Changing an antibody Fv against the bacterial protein HigA

The target, killer suppression protein HigA: MDVNFKSKKLKKVCESMKELQKNFGRQCARKIARRLEVLVSADNLEHVPHTPPERCHQLTQDKDELFAVDVEKQWRIIFIPDHNPIPRKKDGGIDKEKITSIVITDICEDYHR

The starting Fv, with its heavy chain (HC) and light chain (LC): VH: QVQLVQSGAEVKKPGSSVKVSCKASGYTFTNYDIHWVRQAPGQGLEWMGWININNGRTQYNEKFKGRVTITADKSTSTAYMELSSLRSEDTAVYYCARRNNGFQYWGQGTTVTVSS VL: DIQMTQSPSSLSASVGDRVTITCKASQNYYFSPAWYQQKPGKAPKSLISSDGRLASGVPSRFSGSGSGTDFTLTISSLQPEDFATYFCQQRLFTPYTFGQGTKVEIK

The two are predicted to dock like this:
Amino acid sequence: MDVNFKSKKLKKVCESMKELQKNFGRQCARKIARRLEVLVSADNLEHVPHTPPERCHQLTQDKDELFAVDVEKQWRIIFIPDHNPIPRKKDGGIDKEKITSIVITDICEDYHR
Amino acid sequence: QVQLVQSGAEVKKPGSSVKVSCKASGYTFTNYDIHWVRQAPGQGLEWMGWININNGRTQYNEKFKGRVTITADKSTSTAYMELSSLRSEDTAVYYCARRNNGFQYWGQGTTVTVSS
Amino acid sequence: DIQMTQSPSSLSASVGDRVTITCKASQNYYFSPAWYQQKPGKAPKSLISSDGRLASGVPSRFSGSGSGTDFTLTISSLQPEDFATYFCQQRLFTPYTFGQGTKVEIK
Repeated sequence: MDVNFKSKKLKKVCESMKELQKNFGRQCARKIARRLEVLVSADNLEHVPHTPPERCHQLTQDKDELFAVDVEKQWRIIFIPDHNPIPRKKDGGIDKEKITSIVITDICEDYHR
Repeated sequence: QVQLVQSGAEVKKPGSSVKVSCKASGYTFTNYDIHWVRQAPGQGLEWMGWININNGRTQYNEKFKGRVTITADKSTSTAYMELSSLRSEDTAVYYCARRNNGFQYWGQGTTVTVSS
Repeated sequence: DIQMTQSPSSLSASVGDRVTITCKASQNYYFSPAWYQQKPGKAPKSLISSDGRLASGVPSRFSGSGSGTDFTLTISSLQPEDFATYFCQQRLFTPYTFGQGTKVEIK
């Protein structure tokens, strides 16, 4: 998929392994890099694994167009489809096969639990 | 079968503009971004920018800032690249490309020659 | 911006030879680059995606490897149809950038 970043700051942090390690530590940085590679290499959002280790999922079923992939236990990459309108199936669910562009909005700990 | 068919070759004078078209077929046009890449004679490939067909959002290589405009017409499934203030160094083959895990689909190229 | 530098700029080889082409990123580019083949007068053709997967119809003699800043395209046994120019590309961070190309010629 085409992968963009919400801000120049986030893009700069992800732009090199050195910056990733500085912000997240060595092991987390390697996992972030692997997840970014999966997102870039997937043809569409349906092809991003919903199984471990990625566990791609929508953050809420009824409101948000936000998606996450797991990095490690508490850390996730948060992104949105970069489509307007967002492609939907007849039942109103997001049509992941038609999502080919995303914006990464955050790389954060899951402290909302 | 996915196809990208570009407009024909153009000869332009310095200071003028060129607008190259790229007509897509064989897929849902709004589902994929269109990228523009150029290649000067005997040179490598240079990414110019892209358009998200779905929402119209663009990104440009800053090298071309202010001179390149990428647009699309959803009704005709056609993307456009316009390069203004042409210089002799803008002489190149201009390609449109669609991404699918790499740039797997390319137009045939449009030769633009900038000469006095 | 991430710059991609290829080496060599050209090489001569015989059918059956093992050919390696290198691509170096200007900073630790932890993705494998995409690789393209281009024949004269033709648009580039995708060979290898950044996940190392071969594009449809590309023979298994093509492979990509490397990490950090240094990446390699390998052709394990060169065939007559492989004489072309090869480009690497980084495509995670805009502006997307290509290597300057490596021309593979018949010896």

Numbering is sequential along each chain. Binder residues are marked HC or LC, and unmarked residues belong to the target. The HC loops cover the strand holding D2 and N4, the loop from D82 to N84, and T100. The LC loops lie against F5, the stretch from K11 to L20, and the helix from A33 to S41.

All structures and binding outcomes here are computational predictions, not measurements. Each variant is compared with the reference, the best design up to that point.

The first variant changes N to S at HC position 54, which is expected to enhance affinity greatly. Serine keeps the asparagine's hydrogen bond to the N84 backbone and its contact with H83, but stops packing against N84. Far away, LC Y29 gains contacts with E15 and S16 while LC Y30 loses some of its own. A smaller side chain may fit this loop more easily, though the contacts hardly explain so large a gain. This variant becomes the reference.

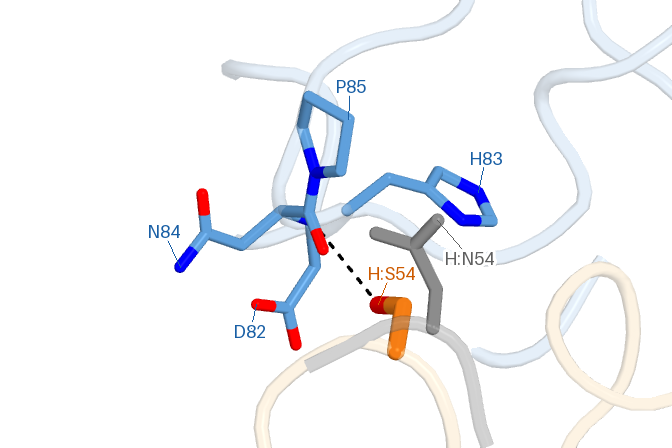
N to S at HC position 54 beside D82, H83, N84 and P85, with the old side chain gray, the new one orange and target residues blue. The close-ups each come from a single predicted structure, whose polar contacts are dashed; a bond that most other predictions lack is treated as absent in the text.

Changing Q to L at LC position 27 should leave affinity about the same. Glutamine only grazes E15, S16 and M17, whereas leucine rests on S16. LC N28 and LC Y30 gain backbone hydrogen bonds as LC Y29 loses some, so the loop seems to trade one grip for another. The reference stays.

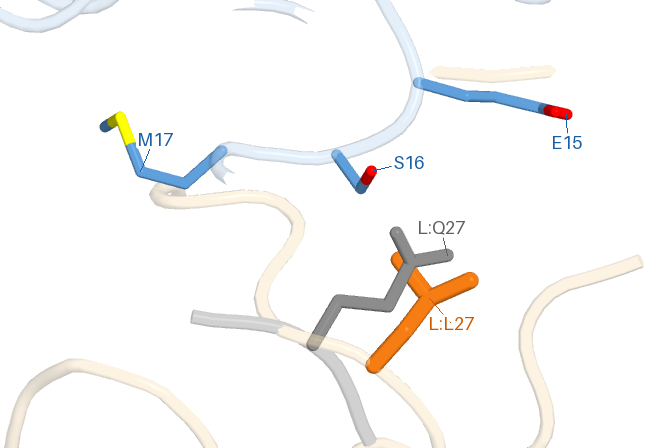
Q to L at LC position 27, near E15, S16 and M17.

Y to L at LC position 29 is expected to reduce affinity. Tyrosine lies along E15, S16 and M17 and hydrogen bonds to their backbone, while leucine finds no lasting contact. Bonds from LC S32 to E37 and LC S50 to S41 also disappear. Leucine probably lacks the reach and the hydroxyl that this exposed backbone calls for, and the change is dropped.

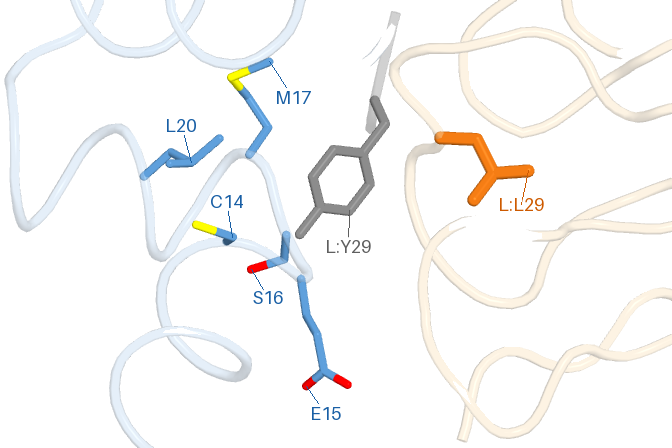
Y to L at LC position 29, with C14 through M17 and L20.

With Y to L at HC position 32, predicted affinity falls. Both side chains pack against T100, so the contacts do not explain the difference. The tyrosine stays.

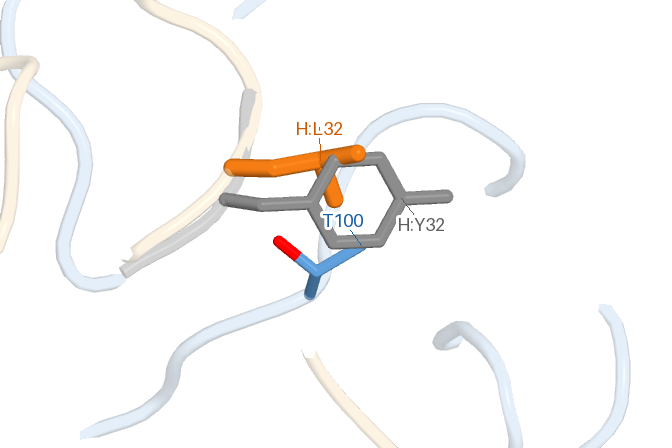
Y to L at HC position 32, beside T100.

The next variant combines R to L at HC position 99, F to H at LC position 31 and R to N at LC position 91. It is expected to reduce affinity sharply. Leucine cannot make the arginine's salt bridge to D2, histidine still touches E37, and LC position 91 stays marginal near V40. Leaving D2 without that polar partner may be costly, but no single change can be blamed. None is kept.

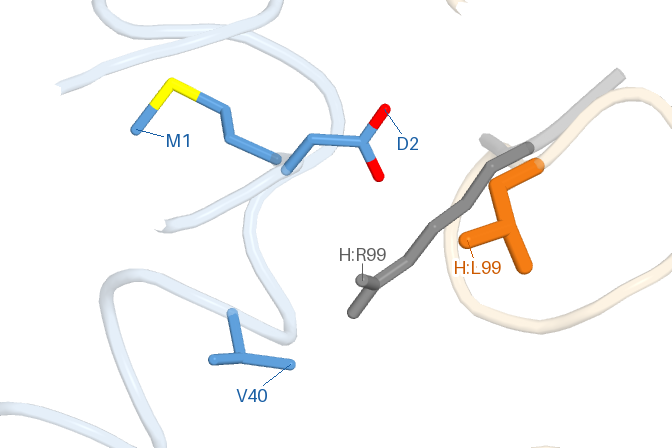
R to L at HC position 99, near M1, D2 and V40.

For F to E at LC position 93, the prediction is a large drop in affinity. Phenylalanine packs against F5, C14 and E15, whereas the glutamate variant cannot be placed with confidence. A negative charge is a plausible misfit between a hydrophobic ring and another glutamate. The reference is unchanged.

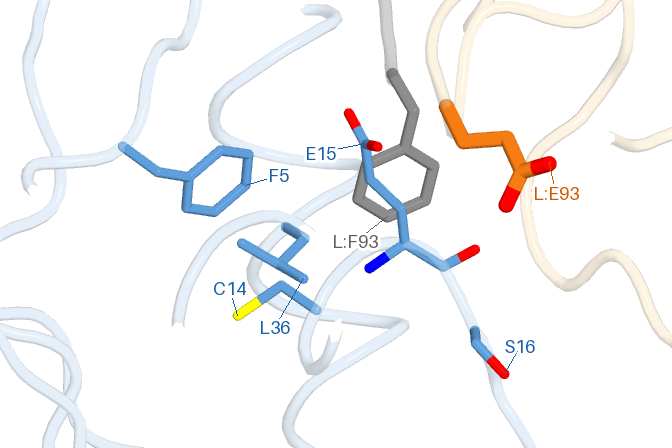
F to E at LC position 93, with F5, C14, E15, S16 and L36.

Together, N to S at HC position 31, Q to Y at HC position 59 and F to S at LC position 31 make little difference to expected affinity. The HC position 31 bond to T100 uses the binder's backbone and survives. HC Y59 only brushes N4, as glutamine does, and LC S31 still meets E37. The similar contacts fit the similar outcome, and the set is not adopted.

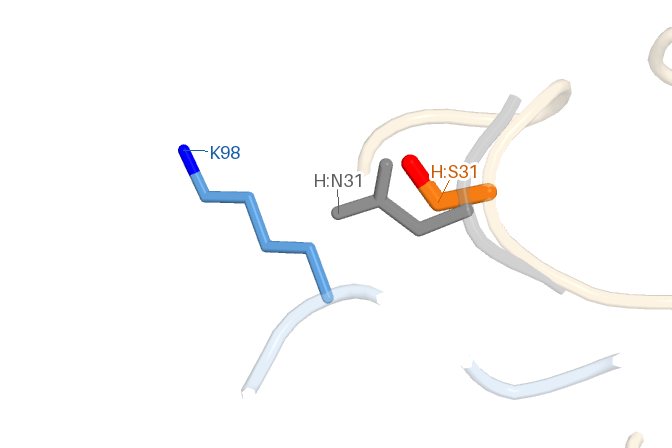
N to S at HC position 31, near K98.

A variant with R to L at HC position 57, N to G at HC position 100 and Y to W at LC position 96 is expected to reduce affinity. The arginine's salt bridge to D82 vanishes, and glycine gives up most of the contact with D43. Tryptophan, like tyrosine, scarcely reaches D2. Either loss could matter, and all three changes are discarded.

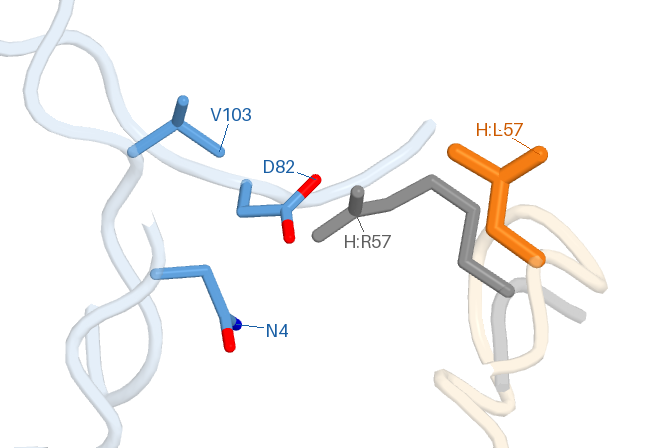
R to L at HC position 57, with N4, D82 and V103.

Combining D to H at HC position 33, R to H at HC position 99 and Y to K at LC position 96 leaves predicted affinity essentially level. HC H33 removes a negative charge beside D2 and hydrogen bonds to S101. HC H99 replaces the D2 salt bridge with a hydrogen bond, while LC K96 makes no lasting contact. Relief of repulsion may offset the lost bridge. The reference holds.

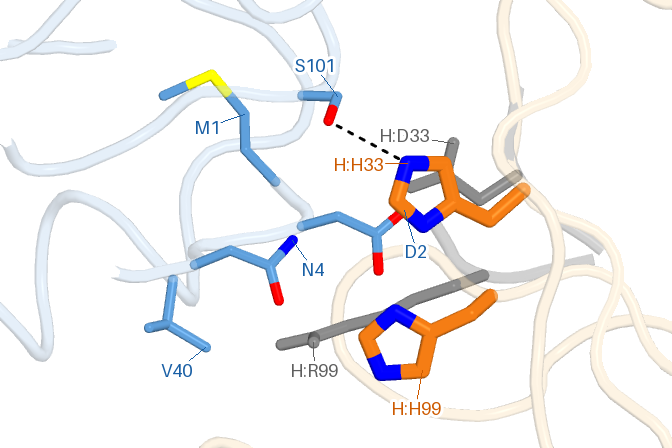
D to H at HC position 33 and R to H at HC position 99, with M1, D2, N4, V40 and S101.

N to S at HC position 31, S to D at HC position 54 and Y to F at LC position 29 are jointly expected to reduce affinity greatly. The T100 bond persists. Aspartate keeps the N84 backbone bond and packs on H83 and N84, but brings a negative charge toward the loop carrying D82. Phenylalanine, like leucine before it, loses hold of E15 through M17. That points to the tyrosine hydroxyl, although this variant cannot separate the causes. It is set aside.

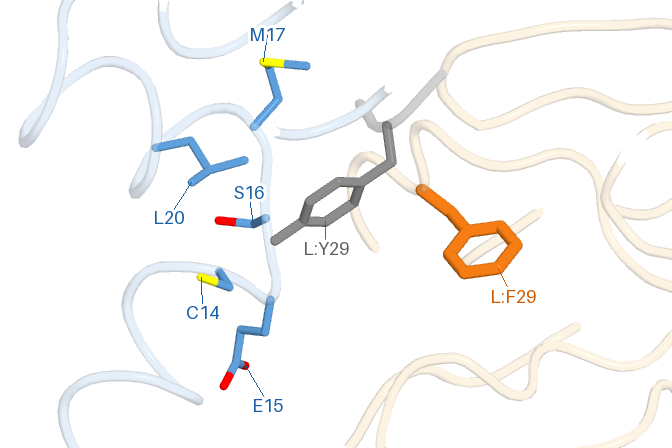
Y to F at LC position 29, with C14 through M17 and L20.

On its own, F to I at LC position 31 is expected to enhance affinity. Phenylalanine packs on E37, while isoleucine reaches L36 as well. LC Y30 gains contacts with C14, S16 and L20 as LC Y29 releases some with E15 and S16. A compact, branched side chain may let this loop sit better against the helix. This is the new reference.

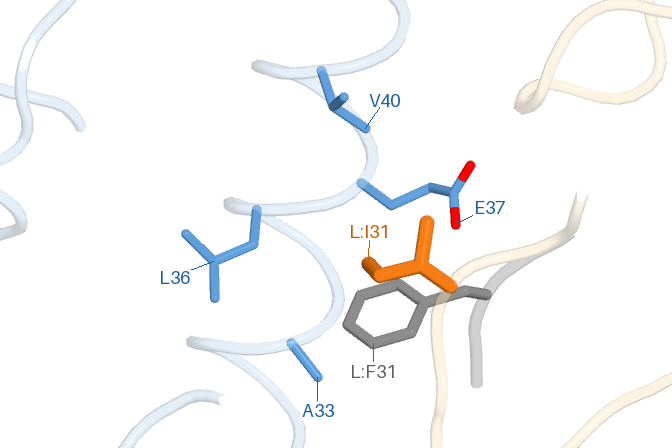
F to I at LC position 31, against A33, L36, E37 and V40.

Going from I to M at LC position 31 is expected to reduce affinity. Methionine keeps E37 but exchanges L36 for V40, and LC L92 loses contact with V3. Both side chains are hydrophobic, so shape probably matters here. Isoleucine stays.

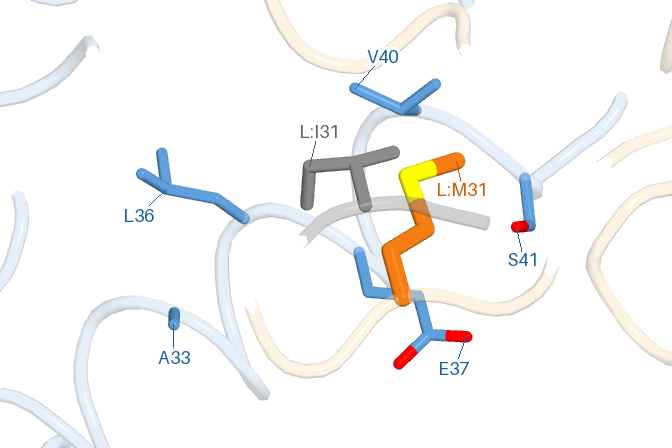
I to M at LC position 31, with A33, L36, E37, V40 and S41.

Expected affinity barely moves with N to G at HC position 101, I to M at LC position 31 and F to L at LC position 93. Glycine replaces the asparagine's S41 contacts with a backbone bond to D43, and methionine again trades L36 for V40. Leucine retains F5, K11 and E15 but loses C14. Since methionine alone is unfavorable, one or both of the other changes may compensate. The reference stands.

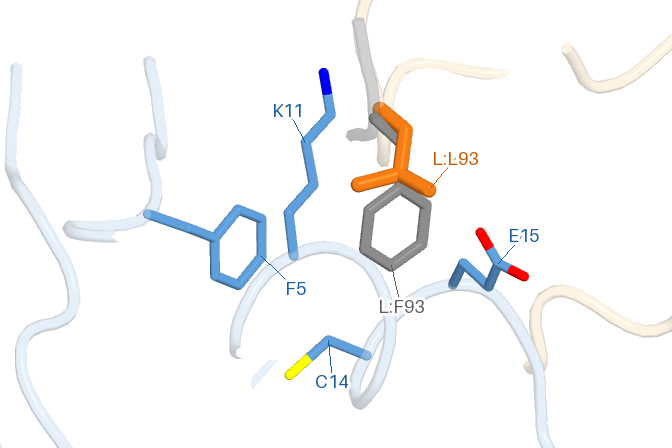
F to L at LC position 93, with F5, K11, C14 and E15.

R to Y at HC position 99 is predicted to have no appreciable effect on affinity. Tyrosine still packs on D2 but loses the salt bridge and the bonds to the M1 and V40 backbone. LC Y96 gains a hydrogen bond to D2, suggesting that other polar partners can stand in for the arginine. The change is not kept.

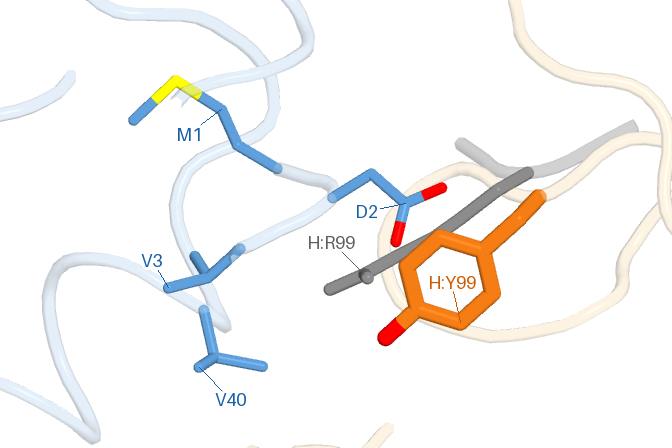
R to Y at HC position 99, near M1, D2, V3 and V40.

N to T at HC position 31, N to G at HC position 101 and F to I at LC position 93 are together expected to enhance affinity. Threonine keeps the T100 bond and adds packing on K98. Glycine gives up the S41 bond and only skims V40 through D43. Isoleucine holds F5, K11 and E15 without C14. Smaller side chains may ease the fit, but the credit belongs to the set, which becomes the reference.

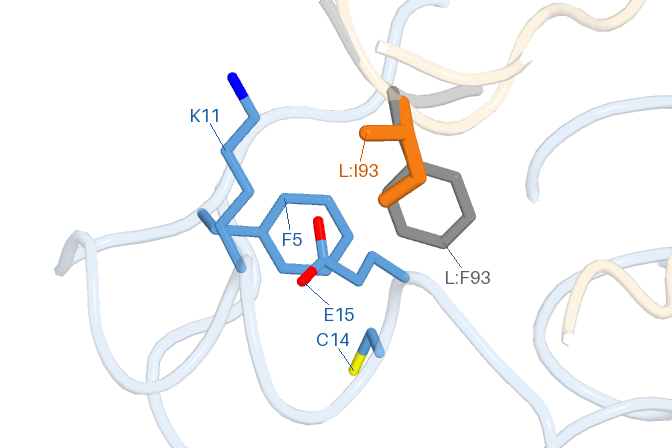
F to I at LC position 93, beside F5, K11, C14 and E15.

That variant is the best overall, carrying HC T31, HC S54, HC G101, LC I31 and LC I93. Its interface is confidently modelled, and its expected affinity is far above that of the start.

The final sequence: VH: QVQLVQSGAEVKKPGSSVKVSCKASGYTFTTYDIHWVRQAPGQGLEWMGWINISNGRTQYNEKFKGRVTITADKSTSTAYMELSSLRSEDTAVYYCARRNGGFQYWGQGTTVTVSS VL: DIQMTQSPSSLSASVGDRVTITCKASQNYYISPAWYQQKPGKAPKSLISSDGRLASGVPSRFSGSGSGTDFTLTISSLQPEDFATYFCQQRLITPYTFGQGTKVEIK

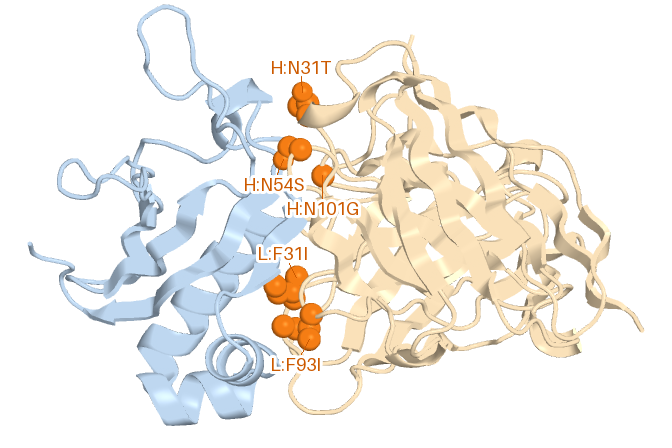
The final complex, with the target pale blue, the binder pale orange and side chains that differ from the start as orange spheres.

For this target, the predictions favor a small, neutral polar side chain at HC position 54 against H83 and N84, and isoleucine over phenylalanine or methionine at LC position 31 against L36 and E37. They favor a hydrophobic side chain at LC position 93 facing F5, and disfavor glutamate there. Tyrosine is preferred to leucine at LC position 29 and HC position 32, while LC Y30 and LC L92 supply much of the remaining packing. With less certainty, they favor keeping HC R57 opposite D82 and giving D2 polar partners, although HC position 99 need not be charged. HC T31 and HC G101 are supported only as part of a combination, and leucine at HC positions 57 and 99 appears only in variants predicted to bind more weakly.